# Minibinder variants against a Bacillaceae RNA 2',3'-cyclic phosphodiesterase

The starting design is a helical minibinder of 65 residues, and its target is an RNA 2',3'-cyclic phosphodiesterase from Bacillaceae. All structures and binding outcomes here are computed predictions, not measurements.

Target: MGIHYFLAVRIPVRQSEAIHHFIRGKDRLSFKRWVHPLDYHITLAFLGEPPEDSHLIHLMGALADKIEGKFPPFSLEFESIHTFGHQDSPRILWLGVQASDALADLREQIYSQCIKNGFKLDSKPFVPHITLARKWDSKAPYTGVQAGDGLKIPPFEAASFELLQTHPERTPKYETVRSFQLMKAGSK

Starting design: MSKKDEFVELYEEWKESGSVDPEELRQFAKENFPIEFAQLLWLLETSEEEEDVIDDFVFYLKGGI

The predicted pose of the binder on its target:
Amino acid sequence: MGIHYFLAVRIPVRQSEAIHHFIRGKDRLSFKRWVHPLDYHITLAFLGEPPEDSHLIHLMGALADKIEGKFPPFSLEFESIHTFGHQDSPRILWLGVQASDALADLREQIYSQCIKNGFKLDSKPFVPHITLARKWDSKAPYTGVQAGDGLKIPPFEAASFELLQTHPERTPKYETVRSFQLMKAGSK
Amino acid sequence: MSKKDEFVELYEEWKESGSVDPEELRQFAKENFPIEFAQLLWLLETSEEEEDVIDDFVFYLKGGI
Repeated sequence: MGIHYFLAVRIPVRQSEAIHHFIRGKDRLSFKRWVHPLDYHITLAFLGEPPEDSHLIHLMGALADKIEGKFPPFSLEFESIHTFGHQDSPRILWLGVQASDALADLREQIYSQCIKNGFKLDSKPFVPHITLARKWDSKAPYTGVQAGDGLKIPPFEAASFELLQTHPERTPKYETVRSFQLMKAGSK
Repeated sequence: MSKKDEFVELYEEWKESGSVDPEELRQFAKENFPIEFAQLLWLLETSEEEEDVIDDFVFYLKGGI
């Protein structure tokens, strides 16, 4: 089993715990695999298994040189629960974020550096999302998440992004290999 | 004809008549869409041997995942 890497914004522990409490409190969500709240994140780029270790080292150097300390922090607001896959049997249950030009700009700069450093990336449009669960596992159709109490999770400041390594045998399974800090408050 | 169009035609033949071996579809996906197929497997935390992976990949290529 190959080692997979990706770049992401992690969700802070306070928000992750609130999200987890909300969604696991809902009855009749028959998903086969649930994401551990410490693993909640917004993926910016899937890198897969690097062709050589030097590609990852060079990418980290480029991210440190071009983006770290130079991109301003920004606020992210949570939106609502969505799915990917067929409506009756979704493959991914996810939490959205409100549209953010800053998040899109950060992702585009990171994407560009990945390409320049020899990574092949999927060219699909960026749809920022926080995966909560995978694979609907019931003969009864998925009917949505009831909004009775509403999802009320405070926004957070994205002040870093992470290079993560997947460890399939662990729970939680993502290891921070390197954290890239964004611009500090008052920095010039 | 694009590789995507060619893949979808083979998939439709498999569904309509069963004359296409699903293993051939998996190999076609791995050979012609290695990044996309790897990303799908990663997104779904699944393997290429799962029974519905080809259906999911067609849906992925159409923008549904």

Binder helix 3 lies against the target's strands, with W42 by target F6 and F46, and L43 and L44 on target I92. In the following loop, E45 pairs with target R134 and K173. Helix 4 and the tail reach target R91 and the regions around G85 and K124.

## 1. W42Y, E45D, D52H, F59R

Binder W42 rests on target H4, F6, T43 and F46, and F59 on target G85 and H86. Salt bridges join E45 to target R134 and K173, and D52 to target R91 and K135. The variant scores far below the start and has no reliable pose. Disrupted charge pairing may contribute, but the mutations cannot be separated here.

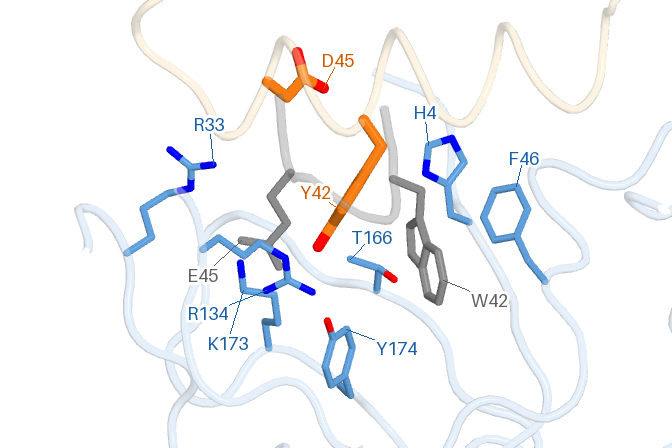
W42Y and E45D, laid onto the earlier pose, with old side chains gray, new ones orange and target residues, including F46, R134 and K173, blue. Here and below, any dashes link polar atoms that lie close in one sampled model; the description keeps to bonds found in a majority of the models.

## 2. E45K

This mutation reverses the charge that pairs with target R134 and K173. It is predicted to be strongly deleterious, leaving the binder's placement uncertain. Lysine probably turns attraction into repulsion at this basic patch.

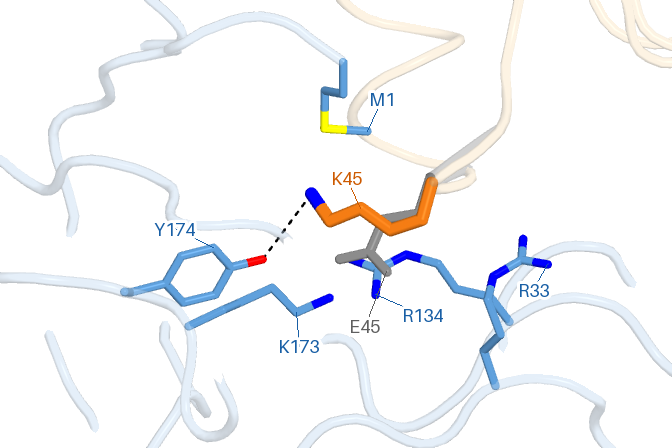
E45K beside target R33, R134 and K173.

## 3. L44A

Binder L44, at the end of helix 3, touches target I92 and hydrogen-bonds through its backbone to target R33. Alanine scores far below the start, with no dependable pose. Since alanine retains the backbone groups, lost hydrophobic packing is the likelier cause.

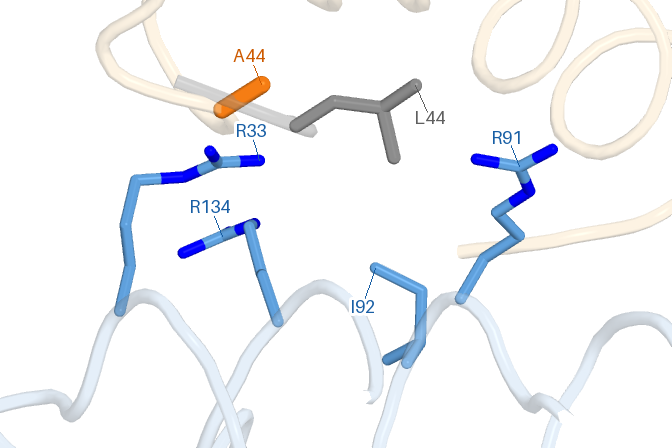
L44A with target R33, R91 and I92.

## 4. L43R, L44Q, D56Q, Y60A

Both leucines contact target I92. On helix 4, D56 pairs with target R91, while Y60 lies against target D122 and K124. The combination is predicted to be highly deleterious, and no clear binding mode emerges. Giving up nonpolar contacts and a salt bridge together is a plausible reason.

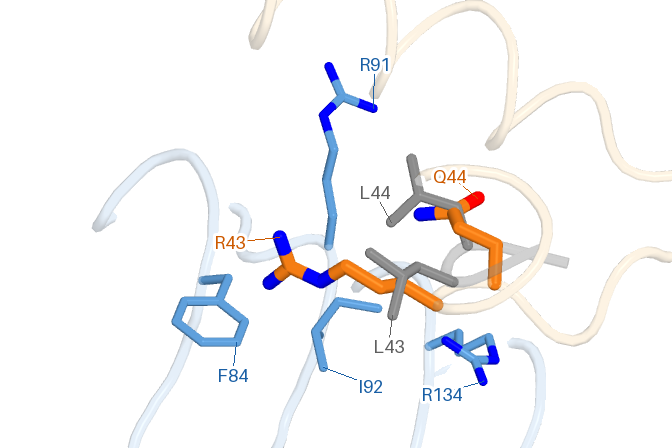
L43R and L44Q near target F84, I92 and R134.

## 5. L40F, L44D, E45D, K62L

Binder L40 and K62 have no consistent partners, whereas L44 meets target I92 and E45 meets target R134 and K173. The variant scores below the start. Its pose is unresolved, though placing aspartate against a hydrophobic residue may be costly.

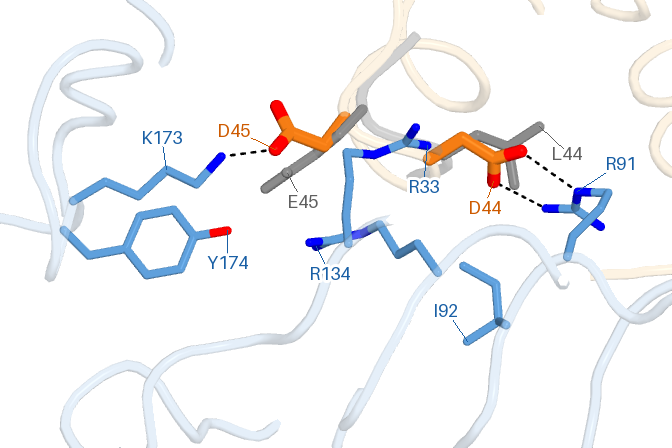
L44D and E45D with target I92, R134 and K173.

## 6. I35K

Binder I35, on helix 3, nestles against the target loop of K120, L121 and D122. Lysine is predicted to be deleterious, and the complex cannot be modelled with confidence. Its charge may suit target K120 and L121 poorly, despite the neighbouring aspartate.

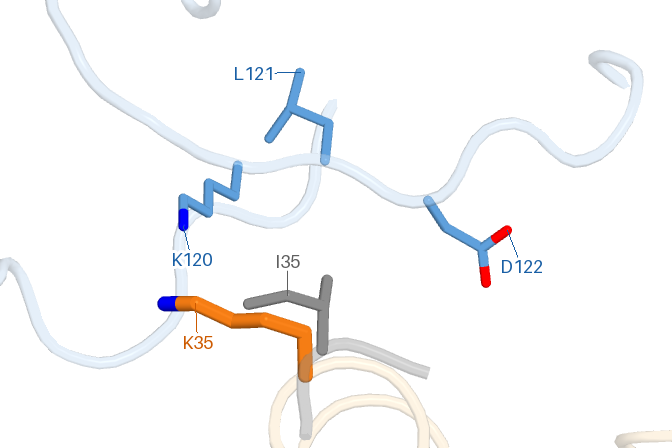
I35K beside target K120, L121 and D122.

## 7. I35Y, Y60R, G64Q

Binder I35 touches that same loop, Y60 hydrogen-bonds to target D122, and G64 shares a backbone hydrogen bond with target G85. This variant scores far below the start. Without a trustworthy pose, the contacts cannot identify the cause.

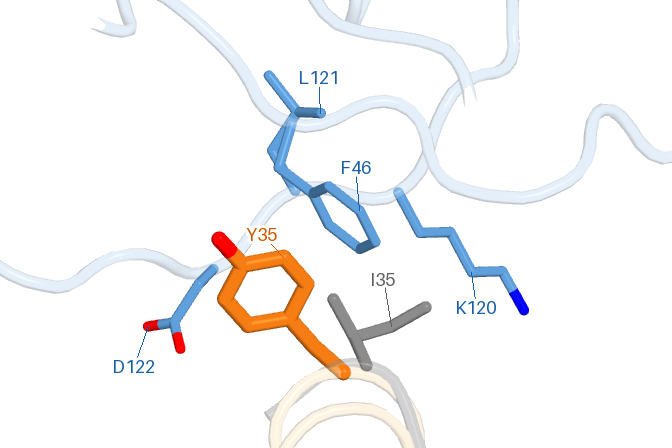
I35Y, laid onto the earlier pose, with target F46, K120, L121 and D122.

## 8. L44A, E45H, I65M

Binder L44 contacts target I92, E45 pairs with the basic patch, and terminal I65 sits on target F84 and G85. The predicted effect is strongly deleterious, with no settled pose. L44A is damaging alone and could account for this, so methionine's effect is unknown.

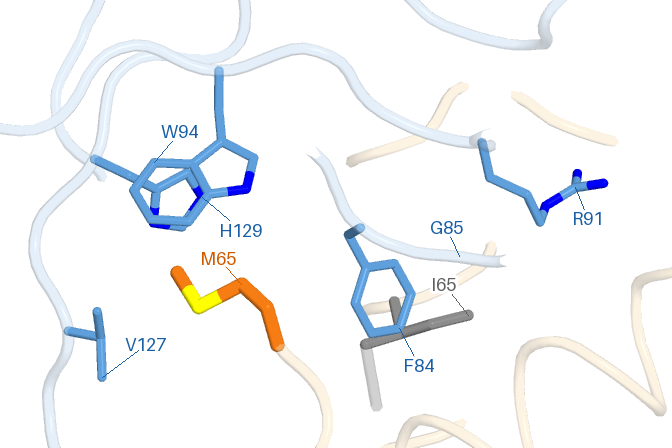
I65M among target F84, W94, V127 and H129.

## 9. L44K

Lysine replaces the leucine on target I92. The variant scores far below the start and cannot be placed reliably. Positive charge probably fits badly at a hydrophobic contact surrounded by target arginines.

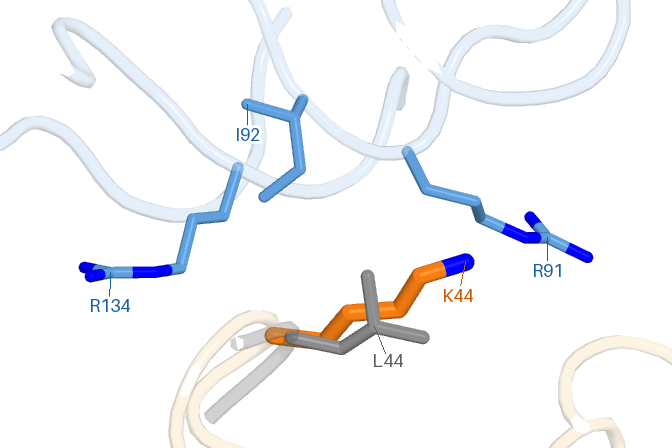
L44K with target R91, I92 and R134.

## 10. E36L, L44F, E45N, Y60R

Binder E36 and Y60 both touch target D122, L44 touches target I92, and E45 bridges target R134 and K173. Together the mutations are predicted to be severely deleterious. New contacts are uncertain, but asparagine cannot form the salt bridges, which may contribute. The start remains the best design so far.

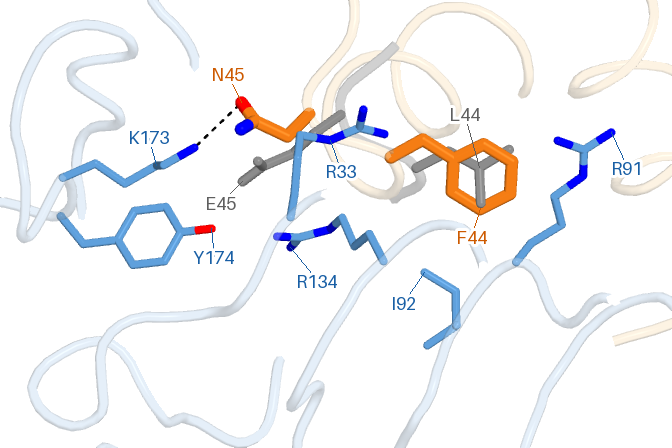
L44F and E45N near target I92, R134 and K173.

## 11. W42Y

The tryptophan on target H4, F6, T43 and F46 now changes alone. Tyrosine is predicted to be beneficial and is carried forward. It keeps target F6 and F46, while binder L40 and F59 gain contact with target F84 and E45 hydrogen-bonds to target Y174. The smaller ring may let its neighbours settle closer. Variant 1's loss therefore probably involves its other mutations.

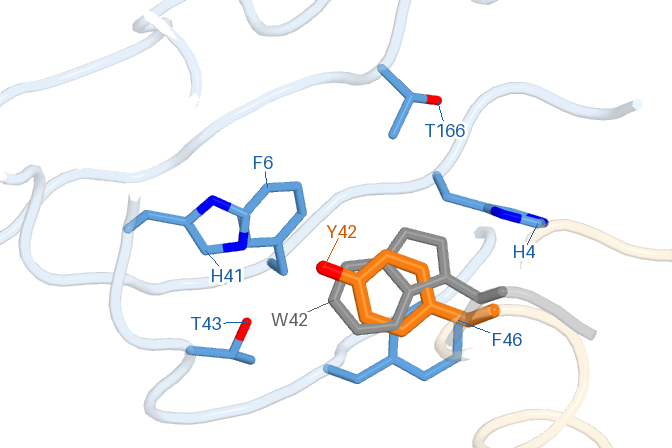
W42Y with target H4, F6, T43 and F46.

## 12. Q39Y

Binder Q39, on helix 3, contacts target F46 and D122. The variant scores below the best design so far and is dropped. Y39 stays on target F46 and hydrogen-bonds to target R134, but the binder moves. Its A38 and L41 gain contacts, while L40 loses target F84 and L43 loses target I92 and R134. Those losses seem to outweigh the gains.

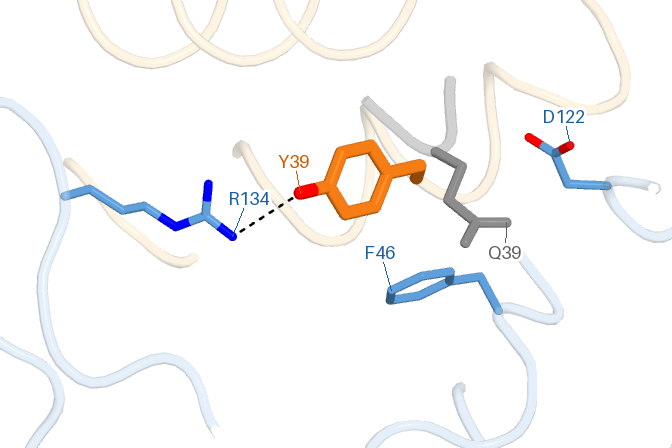
Q39Y with target F46, D122 and R134.

## 13. I35A, A38P, Q39Y

Q39Y now accompanies mutations of I35, which lies on target K120, L121 and D122, and A38, which only grazes target F46. This combination scores above variant 11 and becomes the best design so far.

In a shifted pose, A35 forms a backbone hydrogen bond with target D122, and P38 covers target F46, L47 and G48. Y39 again bonds to target R134, and binder L40 and L43 suffer the same losses as before. Since Q39Y alone is deleterious, I35A, A38P or both probably compensate by fitting the new pose.

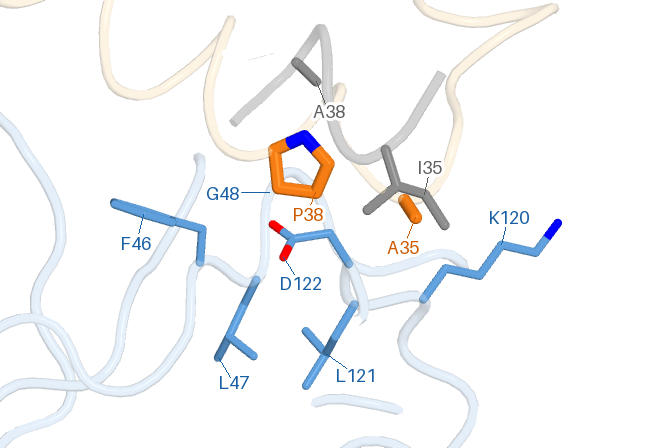
I35A and A38P beside target F46, L47, G48 and D122.

## 14. P38A, Y42W, V58Y, F59W

Two positions revert: P38, on target F46, L47 and G48, and Y42, now against target F6, H41, F46 and Y174. On helix 4, V58 has no steady partner, and F59 touches target F84, G85 and R91. The set is predicted to be beneficial, and all four mutations are kept.

The pose moves again. W42 contacts target H4, F6, T43 and F46 and hydrogen-bonds to target T166. W59 rests on target F84, A38 just brushes target F46, and Y58 makes no lasting contact. Binder E36 gains a hydrogen bond to target S123, while Y39 loses its bond to target R134. Better overall seating may explain the gain, but no single mutation can be credited.

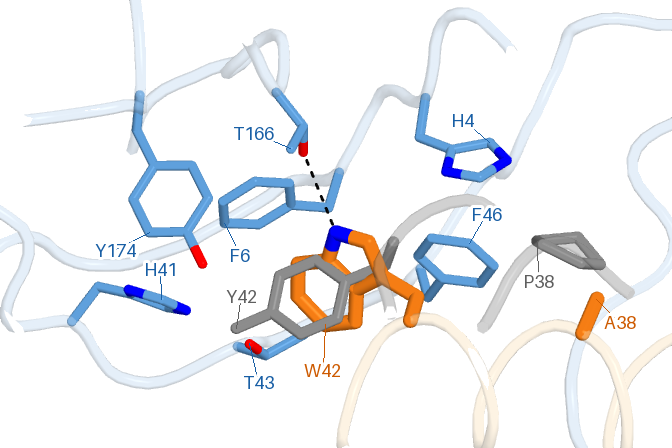
P38A and Y42W with target F6, H41, F46 and T166.

## 15. L43W

Binder L43 touches target I92, and its backbone bonds to target R134. Tryptophan scores above the best design so far and is retained. It preserves both interactions, reaches target F84 and H129, and hydrogen-bonds to target T131. Binder Y60 and G63 also gain backbone bonds to target K124, though W42 leaves target T43. The indole likely fills space that leucine leaves open while supplying a hydrogen-bond donor.

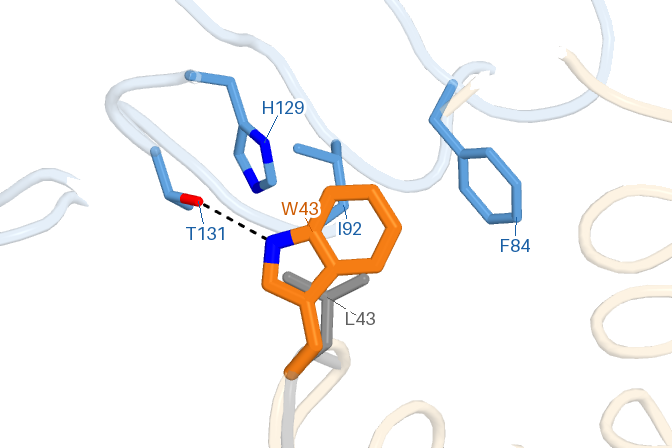
L43W among target F84, I92, H129 and T131.

## 16. E36L

Binder E36, on helix 3, sits against the like-charged target D122 but hydrogen-bonds to target S123. Relative to variant 15, leucine is predicted to be deleterious. It contacts target D122 and K124 without those bonds, and packing is lost between binder L40 and target F84, and between binder Y60 and target D122. The lost interactions apparently matter more than the relieved repulsion.

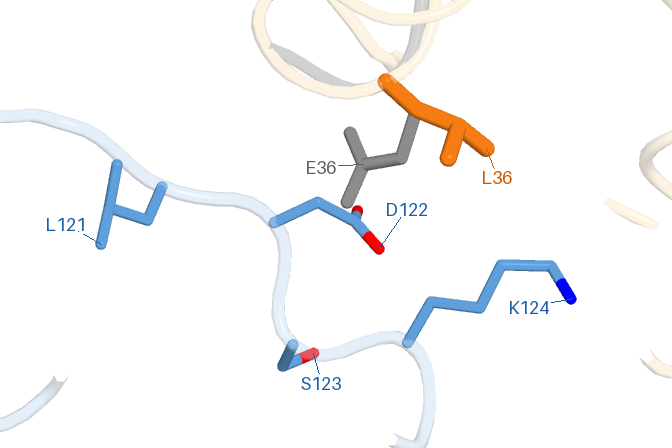
E36L beside target D122, S123 and K124.

## Final design

Variant 15 is the best overall and scores far above the start, with a confidently predicted interface. It carries I35A, Q39Y, L43W, V58Y and F59W.

Final sequence: MSKKDEFVELYEEWKESGSVDPEELRQFAKENFPAEFAYLLWWLETSEEEEDVIDDFYWYLKGGI

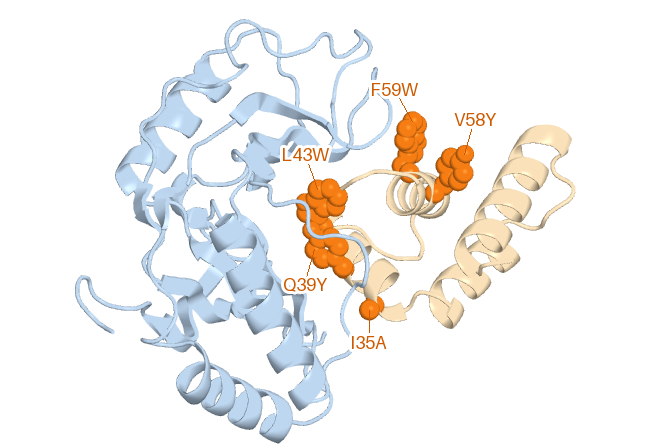
The final complex, with the target pale blue, the binder pale orange and side chains that differ from the start as orange spheres.

## What this target wants

The predictions favor a hydrophobic face on helix 3, flanked by acidic residues. Position 43 prefers tryptophan, spanning target F84, I92 and H129. Position 42 holds an aromatic ring against target F6 and F46: tyrosine is better in the starting context, and tryptophan returns only alongside other mutations. Leucine suits position 44, on target I92. Glutamate suits both 45, facing target R33, R134 and K173, and 36, bonding to target S123.

Binder D56 pairs with target R91, and binder W59, Y60 and I65 gather around target F84, although none of these positions is tested alone.

The predictions argue against lysine at 35, 44 or 45, alanine at 44 and leucine at 36. Tyrosine at 39 is disfavored as a lone mutation and enters only with changes to its neighbours on the helix.